# Shaping a helical minibinder to a lanthionine synthetase C-like protein

How do you cover a greasy patch that has charges scattered around its rim? That is the problem posed by this largely helical site on a lanthionine synthetase C-like protein from Parabacteroides. Methionines, phenylalanines and a tyrosine offer nonpolar surface, while acidic and basic side chains nearby need either a partner or access to water.

Target sequence: MNKDLILSRISNFLMVSTAYMKENGLFHGKMGIVLFFMHYSRYRNSTDFENFANMLLDEIFEDVVFDMPIDFEDGLSGIGWGIEYLLEHNFVGGNTFDILEDIDSKLSAYNFFNYPDRSFRRGTEGVFCYLRKHLSGKVLEKEKKKKEYLKVFSKYLLALDNEDVFELKSFLADCDFDINLPISKWRLGIDNGCAGYGLKLMLG

The starting binder has 79 residues and three helices: DIEELEELLERLEDRLEKLKKIKNSNDFEEDVSENLEDLIEVLEELIEAIAEAIEDGDTDEDEIRKSIRVRVLEAFNKQ

A model of the two together, with the target as the first chain:
């Protein structure tokens, strides 16, 4: 089966499945699927898929107003990382401190030094991975929100000892998805799902 | 609850419009285009069924979502 056909089948399945999907996160939800459609838009040279991805982003951020977990795998820090990825690759424009204000505000309510789960996927290592990516770079005079969140989060950045904790292309290299499975067994997200397999094909 | 079903209905309606636009704006192989037509038809039926369920006061969201999944998988199994 050729790459174009595989990606088209994945695209069709994801466009419908995300309509009734509740999961918003990076690994198993809509945020990772946004990454798929943003890259697919460039792959096909069609803004329709970029527009679809932007609709999914709106759906994700409607839900951020409510309580979400903080984790990288399925929660706020993974969503935040995904937005920074989109900015880095010029899929979106704007000020990520305006876009991510609700996420940063919610994370600021925690003392992560006392948070029991230290793991990457579900704990503080993933949160710190997001914060490092989000807070890097120069602070411009007009960036009042960045200055505020640097004050809140700087203690965690100073305590960090790892670099490059999450790299999408490396993560996708380990994707264990079988395109020949019955569609009823397809997982959706980037963590060994059809979106991850599609991204692997486009980026690899 | 009824508010959650109304949100689901709105998302399905928006999704339907996006799929119609994508189908009309892109040059797909026949198999992909037929699959998209089947999915559009499934969404139209689901929208009608969910609107009726809301009207009747049948608000079991989890059962409705399971039903949607079955109908979507059936559309793909025609391939």
């Amino acid at each position: 089966m050729n790459k174009d056909l595989i990606l088209s089948r994945i695209s069709n399945f994801l466009m419908v499945s995300t309509a009734y999907m509740k999961e918003n996160g990076l690994f198993h939800g809509k945020m990772g699927i946004v990454l798929f459609f943003m890259h697919y838009s460039r792959y096909r040279n069609s803004t329709d898929f970029e527009n679809f991805a932007n609709m999914l982003l709106d759906e994700i951020f409607e839900d951020v107003v409510f309580d979400m977990p903080i984790d990288f795998e399925d929660g706020l820090s993974g969503i935040g990382w995904g937005i920074e990825y989109l900015l880095e690759h010029n899929f979106v424009g704007g000020n990520t401190f305006d876009i991510l204000e609700d996420i940063d505000s919610k994370l600021s309510a925690y003392n992560f030094f006392n948070y029991p789960d230290r793991s990457f996927r579900r704990g503080t290592e993933g949160v710190f991975c997001y914060l490092r990516k989000h807070l890097s770079g120069k602070v411009l005079e007009k960036e009042k929100k960045k200055k505020e969140y640097l004050k809140v989060f700087s203690k965690y950045l100073l305590a960090l000892d790892n670099e490059d904790v999450f790299e999408l292309k490396s993560f996708l290299a380990d994707c264990d998805f079988d395109i020949n499975l019955p569609i009823s067994k397809w997982r959706l997200g980037i963590d060994n799902g059809c979106a991850g397999y599609g991204l692997k094909l486009m980026l690899g | 609850d009824i508010e959650e079903l109304e949100e689901l209905l709105e998302r399905l309606e928006d999704r339907l419009e996006k799929l119609k636009k994508i189908k009309n704006s892109n040059d797909f192989e026949e198999d992909v285009s037929e699959n998209l037509e089947d999915l559009i038809e499934v969404l139209e039926e689901l929208i009608e069924a969910i609107a009726e369920a809301i009207e009747d006061g049948d608000t079991d969201e989890d059962e409705i979502r399971k039903s949607i999944r079955v109908r979507v998988l059936e559309a793909f199994n025609k391939q």

All structures and outcomes here come from computation, so "stronger" and "weaker" describe predictions, never measured affinities. Every replacement is in the binder, and each mutant is built on and compared with the current lead, initially the starting design.

## Ile22 to Phe

With phenylalanine in place of Ile22, predicted binding is much weaker. The isoleucine, on helix 1, nestles against target Met15, Asp48 and Phe49. The ring reaches the same residues, but binder Arg11 loses target Glu59 and Glu62, and binder Lys18 loses target Phe52. The extra bulk may shift the helix.

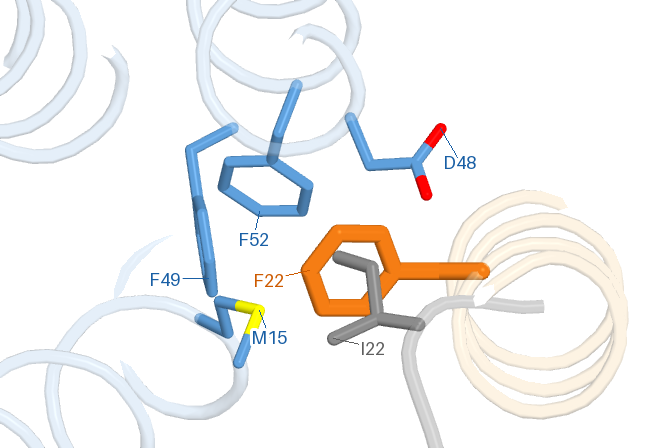
Phenylalanine in place of Ile22 near target Met15, Asp48, Phe49 and Phe52, with the old side chain gray, the new one orange and target residues blue. Here and below, any dashes link polar atoms that lie close in one sampled model; a bond that most other predictions lack is treated as absent in the text.

## Phe28 to Leu, Asn35 to Tyr, Arg65 to Tyr

Leucine in place of Phe28, with tyrosines in place of Asn35 and Arg65, comes out behind in the prediction. The loop leucine only grazes target Arg44, where the phenylalanine rested. On helix 2, position 35 switches its hydrogen bond from target Asn12 to Arg9. On helix 3, Tyr65 lies against target Tyr20 but gives up the arginine's hydrogen bond to that residue's backbone. Any of these could contribute.

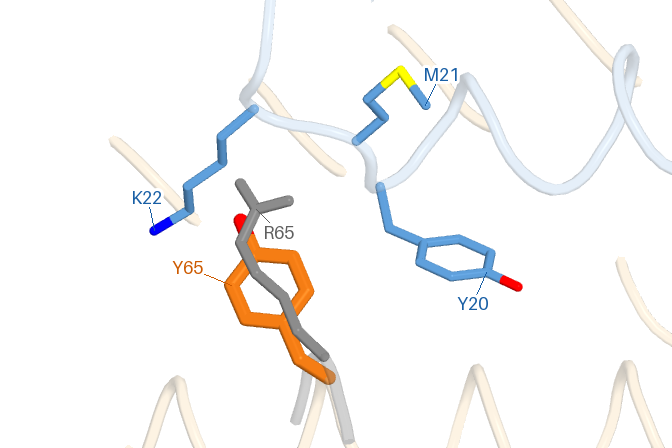
Tyrosine in place of Arg65, with target Tyr20, Met21 and Lys22.

## Lys21 to Arg, Phe28 to Met, Phe76 to Ile

Arginine in place of Lys21, methionine in place of Phe28 and isoleucine in place of Phe76 together give a predicted loss. The salt bridge from position 21 to target Asp48 disappears, and Met28 finds no lasting partner. Ile76, on helix 3, keeps target Phe13 and Ile183 but no longer reaches Asn12. A new salt bridge between binder Asp31 and target Arg9 apparently cannot compensate.

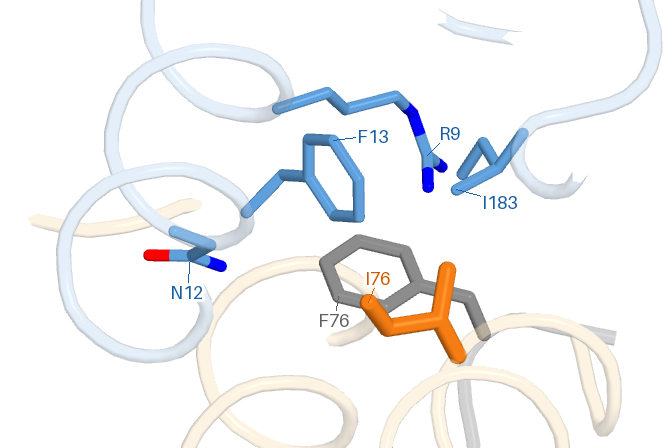
Isoleucine in place of Phe76, with target Arg9, Asn12, Phe13 and Ile183.

## Ile22 to Asn

Putting asparagine in place of Ile22 sharply decreases predicted affinity. Of the isoleucine's target partners, only Phe49 remains, and binder Asn26 loses its hydrogen bond to target Ser46. An amide is a poor cover for methionine and phenylalanine. Taken with the ring tried earlier, this suggests that both size and nonpolar character matter here.

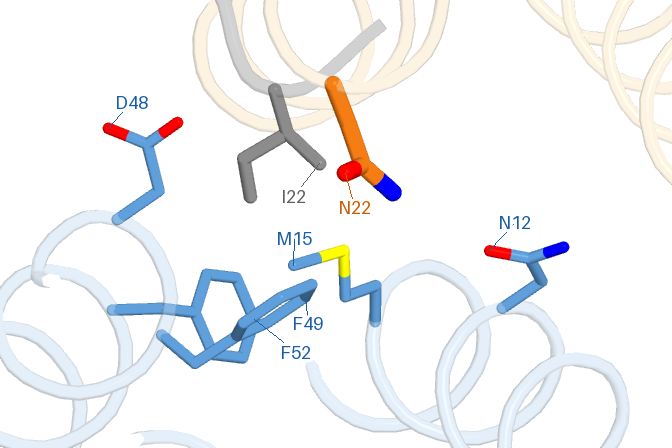
Asparagine in place of Ile22, with target Asn12, Met15, Asp48, Phe49 and Phe52.

## Arg11 to Gln, Arg15 to Phe, Phe76 to Leu

This mutant has glutamine in place of Arg11, phenylalanine in place of Arg15 and leucine in place of Phe76, and it falls far behind in the prediction. The model cannot place it reliably, so there are no new contacts to interpret.

In the current lead, Arg11 on helix 1 forms salt bridges with target Glu62 and Asp63. Arg15 pairs with target Glu59 and hydrogen-bonds to Thr18 and the Met15 backbone. Dismantling that network is a plausible cause, though Leu76 may share the blame.

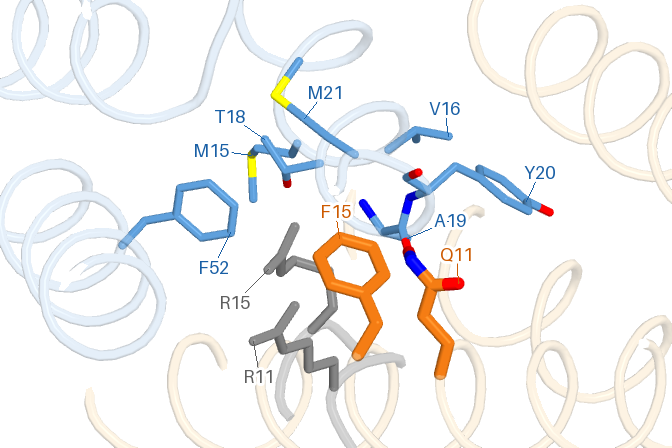
Phenylalanine in place of Arg15 and glutamine in place of Arg11, with target Met15, Val16, Thr18, Ala19, Tyr20, Met21 and Phe52.

## Arg15 to Ile, Asn26 to Asp

Isoleucine in place of Arg15 plus aspartate in place of Asn26 brings a large predicted loss. Ile15 retains nonpolar contact with target Ala19, Phe52 and Met55, but makes none of the arginine's polar bonds. In the loop, Asp26 loses the asparagine's hydrogen bonds to target Ser46 and Asp48, and may repel the latter. Both replacements remove hydrogen-bond donors, and their effects cannot be separated.

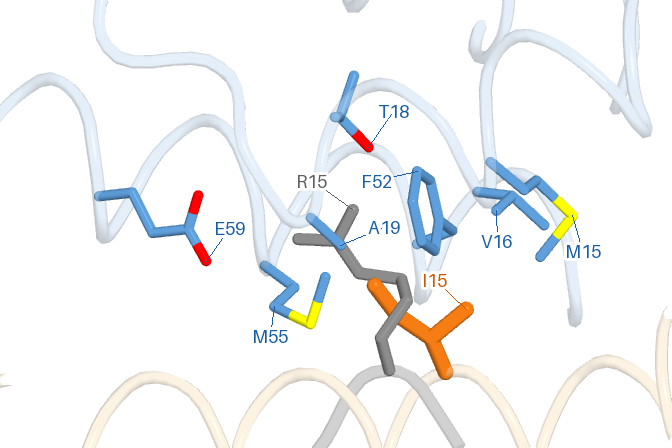
Isoleucine in place of Arg15, with target Met15, Val16, Thr18, Ala19, Phe52, Met55 and Glu59.

## Arg69 to His

With histidine in place of Arg69, predicted binding is stronger. The arginine, on helix 3, hydrogen-bonds to the backbone of target Ser184. Histidine instead leans against target Tyr20 and hydrogen-bonds to it. A compact polar ring probably suits tyrosine because it can engage both its aromatic and polar parts. This mutant becomes the current lead.

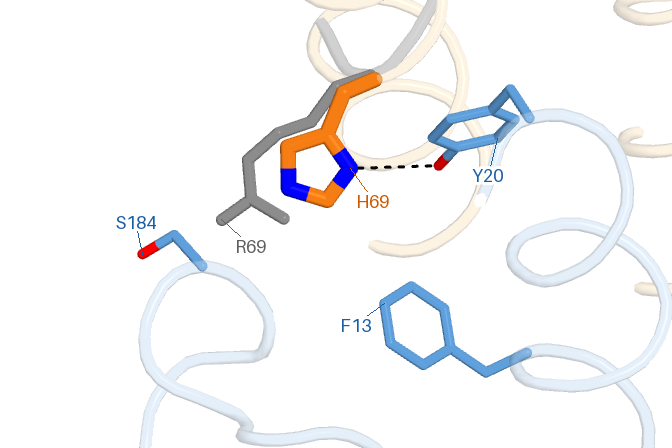
Histidine in place of Arg69, with target Phe13, Tyr20 and Ser184.

## Leu36 to Tyr

Tyrosine in place of Leu36 decreases predicted affinity. The leucine, on helix 2, touches target Asn12; tyrosine adds a hydrogen bond there and reaches target Met15. However, binder Arg11 loses its salt bridges to target Glu62 and Asp63. Accommodating the ring may disturb the fit elsewhere, outweighing the local additions.

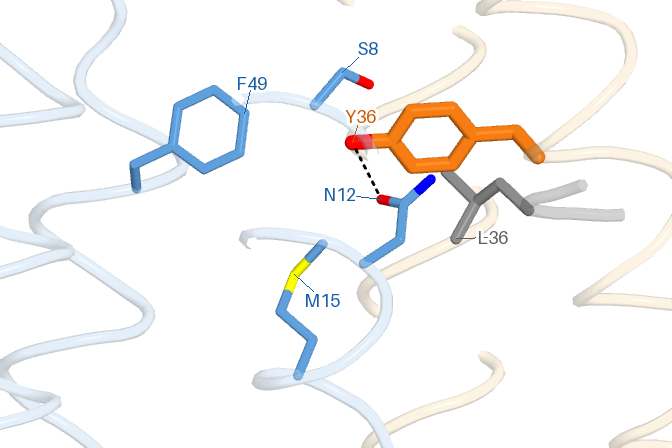
Tyrosine in place of Leu36, with target Ser8, Asn12, Met15 and Phe49.

## Arg11 to Ile, Ile22 to Asp

Combine isoleucine in place of Arg11 with aspartate in place of Ile22, and predicted binding is far weaker. Ile11 trades the target's acidic cluster for contact with Ala19. Asp22 largely withdraws from the nonpolar patch, and binder Asn26 loses its bonds to target Ser46 and Asp48. Given the earlier results at position 22, aspartate alone could account for this, leaving the cost of Ile11 uncertain.

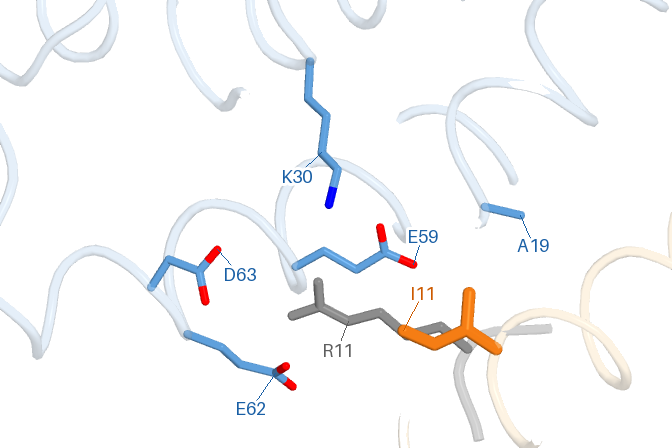
Isoleucine in place of Arg11, with target Ala19, Lys30, Glu59, Glu62 and Asp63.

## Arg11 to His, Arg15 to His, Asp27 to Glu

Histidines in place of Arg11 and Arg15, with glutamate in place of Asp27, come out ahead in the prediction. His11 hydrogen-bonds to target Glu62 and avoids the arginine's close approach to the positive target Lys30. His15 still fits against target Thr18, Ala19, Phe52 and Met55, while hydrogen-bonding to Glu59 and the backbones of Met15 and Ala19. Glu27 preserves the loop's backbone bond to target Arg44.

These salt bridges thus seem dispensable when hydrogen bonds take over, although no single replacement can be credited. All three join the current lead.

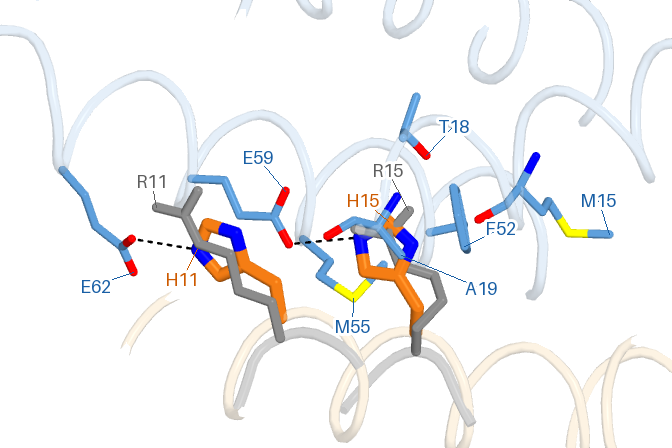
Histidines in place of Arg11 and Arg15, with target Met15, Thr18, Ala19, Phe52, Met55, Glu59 and Glu62.

## His15 to Arg, Ile68 to Ala

With arginine in place of His15 and alanine in place of Ile68, predicted affinity decreases steeply. Arg15 recovers its salt bridge to target Glu59 but lacks the bond to the Ala19 backbone, and binder His11 shifts from target Glu62 toward Glu59 and Ala19. Ala68, on helix 3, still touches target Tyr20, presumably covering less of it. Either replacement could drive the loss.

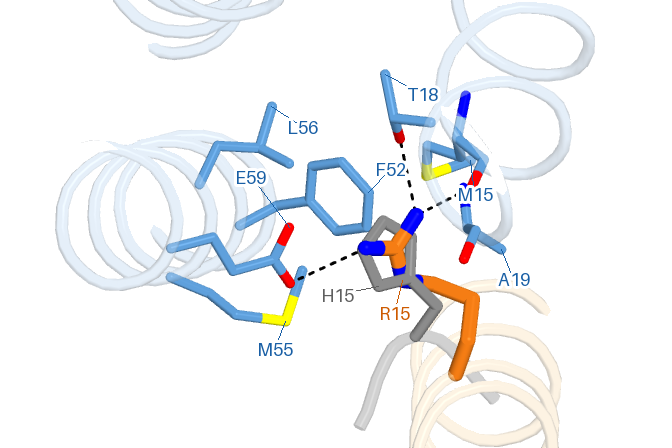
Arginine in place of His15, with target Met15, Thr18, Ala19, Phe52, Met55, Leu56 and Glu59.

## Lys18 to Gln, Phe76 to Met

Glutamine in place of Lys18 and methionine in place of Phe76 yield a predicted gain. Gln18, on helix 1, keeps target Phe52 and Met55 while letting go of Asn51. Met76 keeps target Phe13 and Ile183 and exchanges Asn12 for Arg9, to which its backbone also hydrogen-bonds. A neutral residue may sit more easily on the first patch, or a flexible one on the second. Both are carried forward.

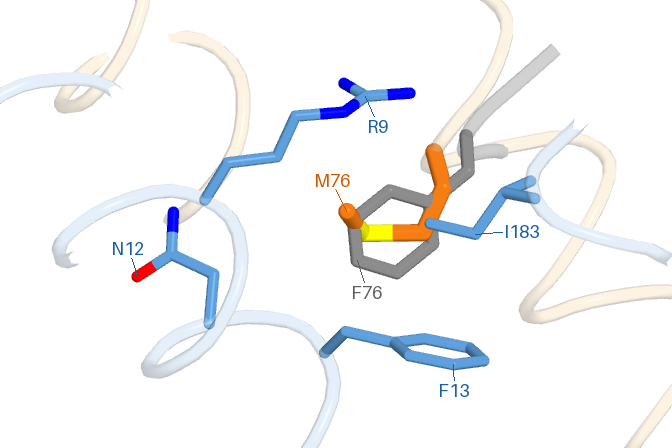
Methionine in place of Phe76, with target Arg9, Asn12, Phe13 and Ile183.

## Leu19 to Ile, Asn77 to Leu

Isoleucine in place of Leu19 and leucine in place of Asn77 leave predicted binding essentially unchanged. Either isomer at position 19 meets target Met15. Leu77, late in helix 3, settles against target Ile183, which the asparagine only brushes, yet the pair offers no net benefit. The current lead stays.

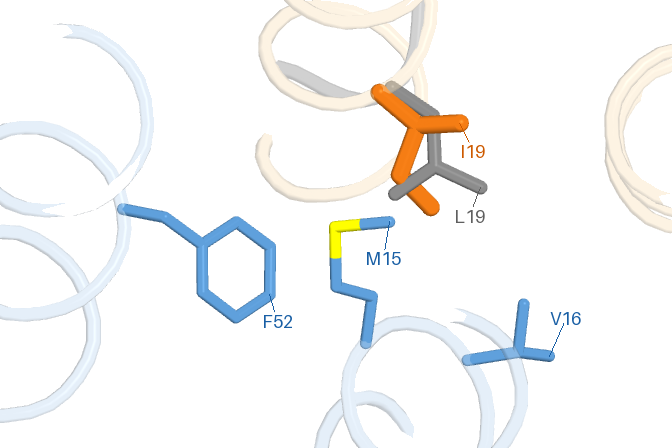
Isoleucine in place of Leu19, with target Met15, Val16 and Phe52.

## Arg65 to His

Histidine in place of Arg65 comes out about level in the prediction. It keeps the hydrogen bond to the backbone of target Tyr20 and adds contact with that residue. It also gives up target Lys22, shedding both a contact and a like-charge pairing. These effects may cancel, and arginine is retained.

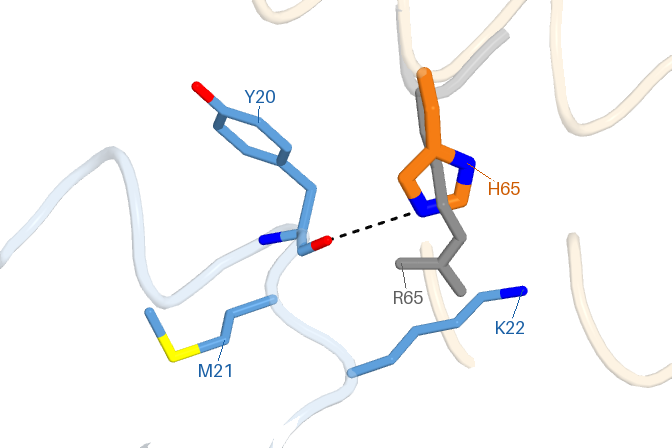
Histidine in place of Arg65, with target Tyr20, Met21 and Lys22.

## Asn77 to Gly

With glycine in place of Asn77, predicted affinity hardly moves. The faint contact with target Ile183 vanishes, as does one between binder Glu29 and target Leu5. Together with the leucine mutant, this suggests position 77 contributes little. Glycine is not adopted.

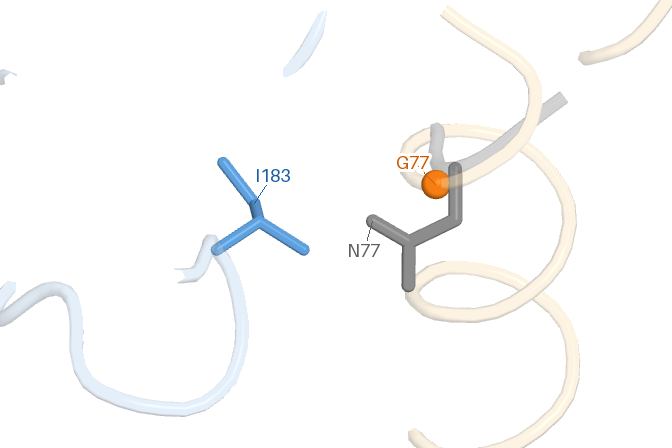
Glycine in place of Asn77, with target Ile183.

## Leu36 to Ile, Val72 to Thr

For isoleucine in place of Leu36 with threonine in place of Val72, predicted binding is weaker. Ile36 makes firmer contact with target Asn12. Thr72, on helix 3, keeps target Phe13 and Val16 but loses Tyr20, and binder Asn26 loses its bonds to target Ser46 and Asp48. A hydroxyl may be unwelcome among the valine's nonpolar neighbors, but Ile36 could also be responsible.

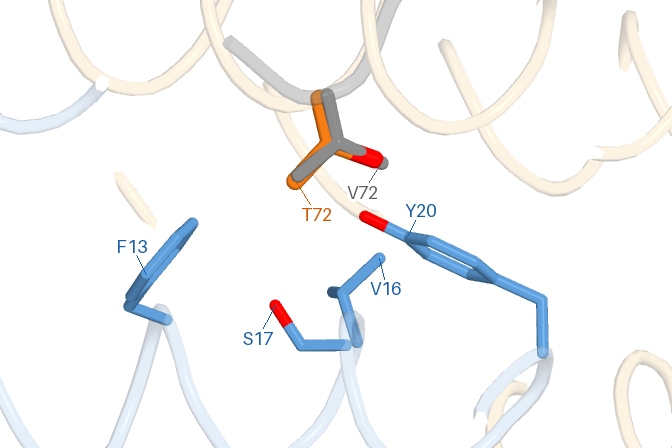
Threonine in place of Val72, with target Phe13, Val16, Ser17 and Tyr20.

## Lys21 to Met

Methionine in place of Lys21 makes no clear difference to predicted binding. The salt bridge to target Asp48 is lost, apparently at little cost, perhaps because water competes for such charges. That also makes this bridge a less likely explanation for the earlier loss involving Arg21. Lysine stays.

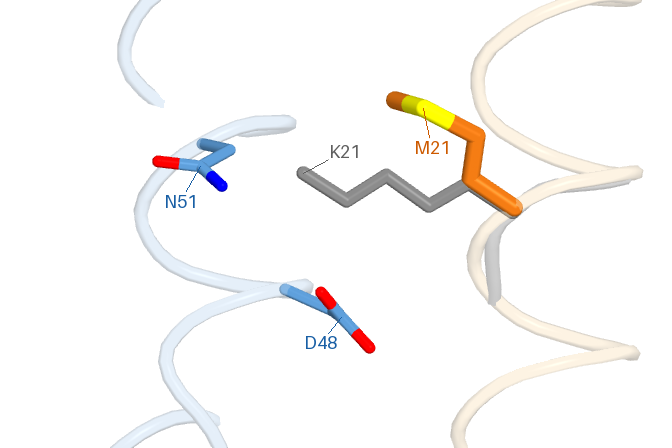
Methionine in place of Lys21, with target Asp48 and Asn51.

## Leu12 to Tyr

Tyrosine in place of Leu12 produces a predicted loss. Where the helix 1 leucine merely skims target Ala19, tyrosine presses against both Ala19 and Tyr20. Binder Leu8 meanwhile loses its own contact with Tyr20, so the ring may be displacing a useful neighbor.

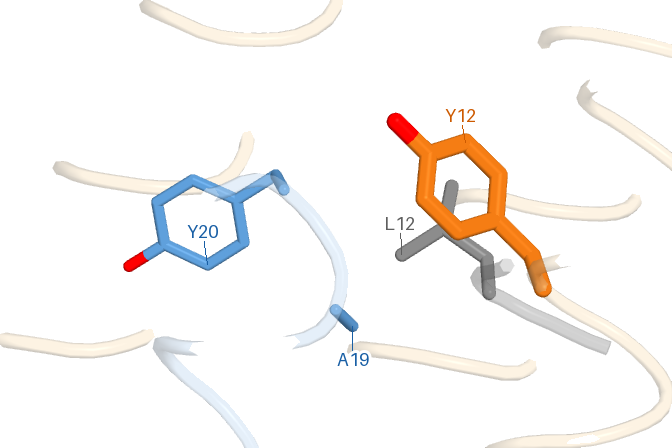
Tyrosine in place of Leu12, with target Ala19 and Tyr20.

## What the target wants from a binder

The best design carries His11, His15, Gln18, Glu27, His69 and Met76. Its modelled interface is confident, and its predicted binding is much stronger than that of the starting design.

Final sequence: DIEELEELLEHLEDHLEQLKKIKNSNEFEEDVSENLEDLIEVLEELIEAIAEAIEDGDTDEDEIRKSIHVRVLEAMNKQ

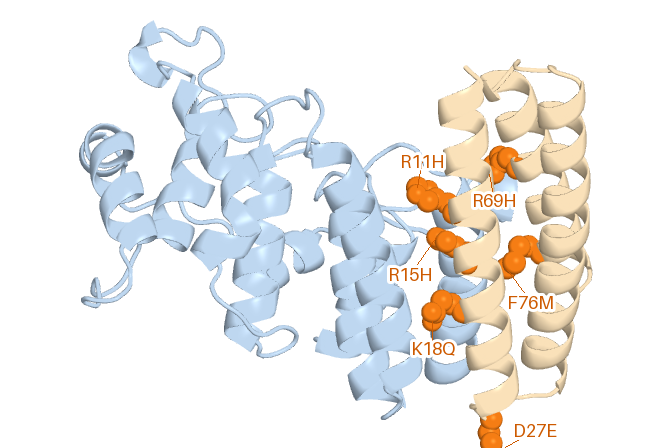
The final complex, with the target pale blue, the binder pale orange and side chains that differ from the start as orange spheres.

On helix 1, the predictions favor hydrogen-bonding side chains at binder positions 11 and 15, facing the target's Glu59, Glu62 and nearby backbone. Histidines serve well in combination. Position 22 appears to need a medium-sized aliphatic residue against target Met15 and Phe49, since aromatic and polar alternatives fare much worse. In the adjoining loop, the favored designs keep Asn26 bonded to target Ser46 and Asp48, and Phe28 against target Arg44, though neither is tested alone.

On helix 3, the clearest preference is His69 against target Tyr20, accompanied by nonpolar Ile68 and Val72. Met76, introduced together with Gln18, covers target Phe13 and Ile183. Binder positions 21 and 77 look tolerant, and position 65 accepts arginine or histidine.

The predictions argue against bulky rings at binder positions 12, 22 and 36, polar groups at 22, and probably purely nonpolar side chains at 11 and 15. On this surface, an added contact or salt bridge is no guarantee of a predicted gain, so check what each replacement costs its neighbors.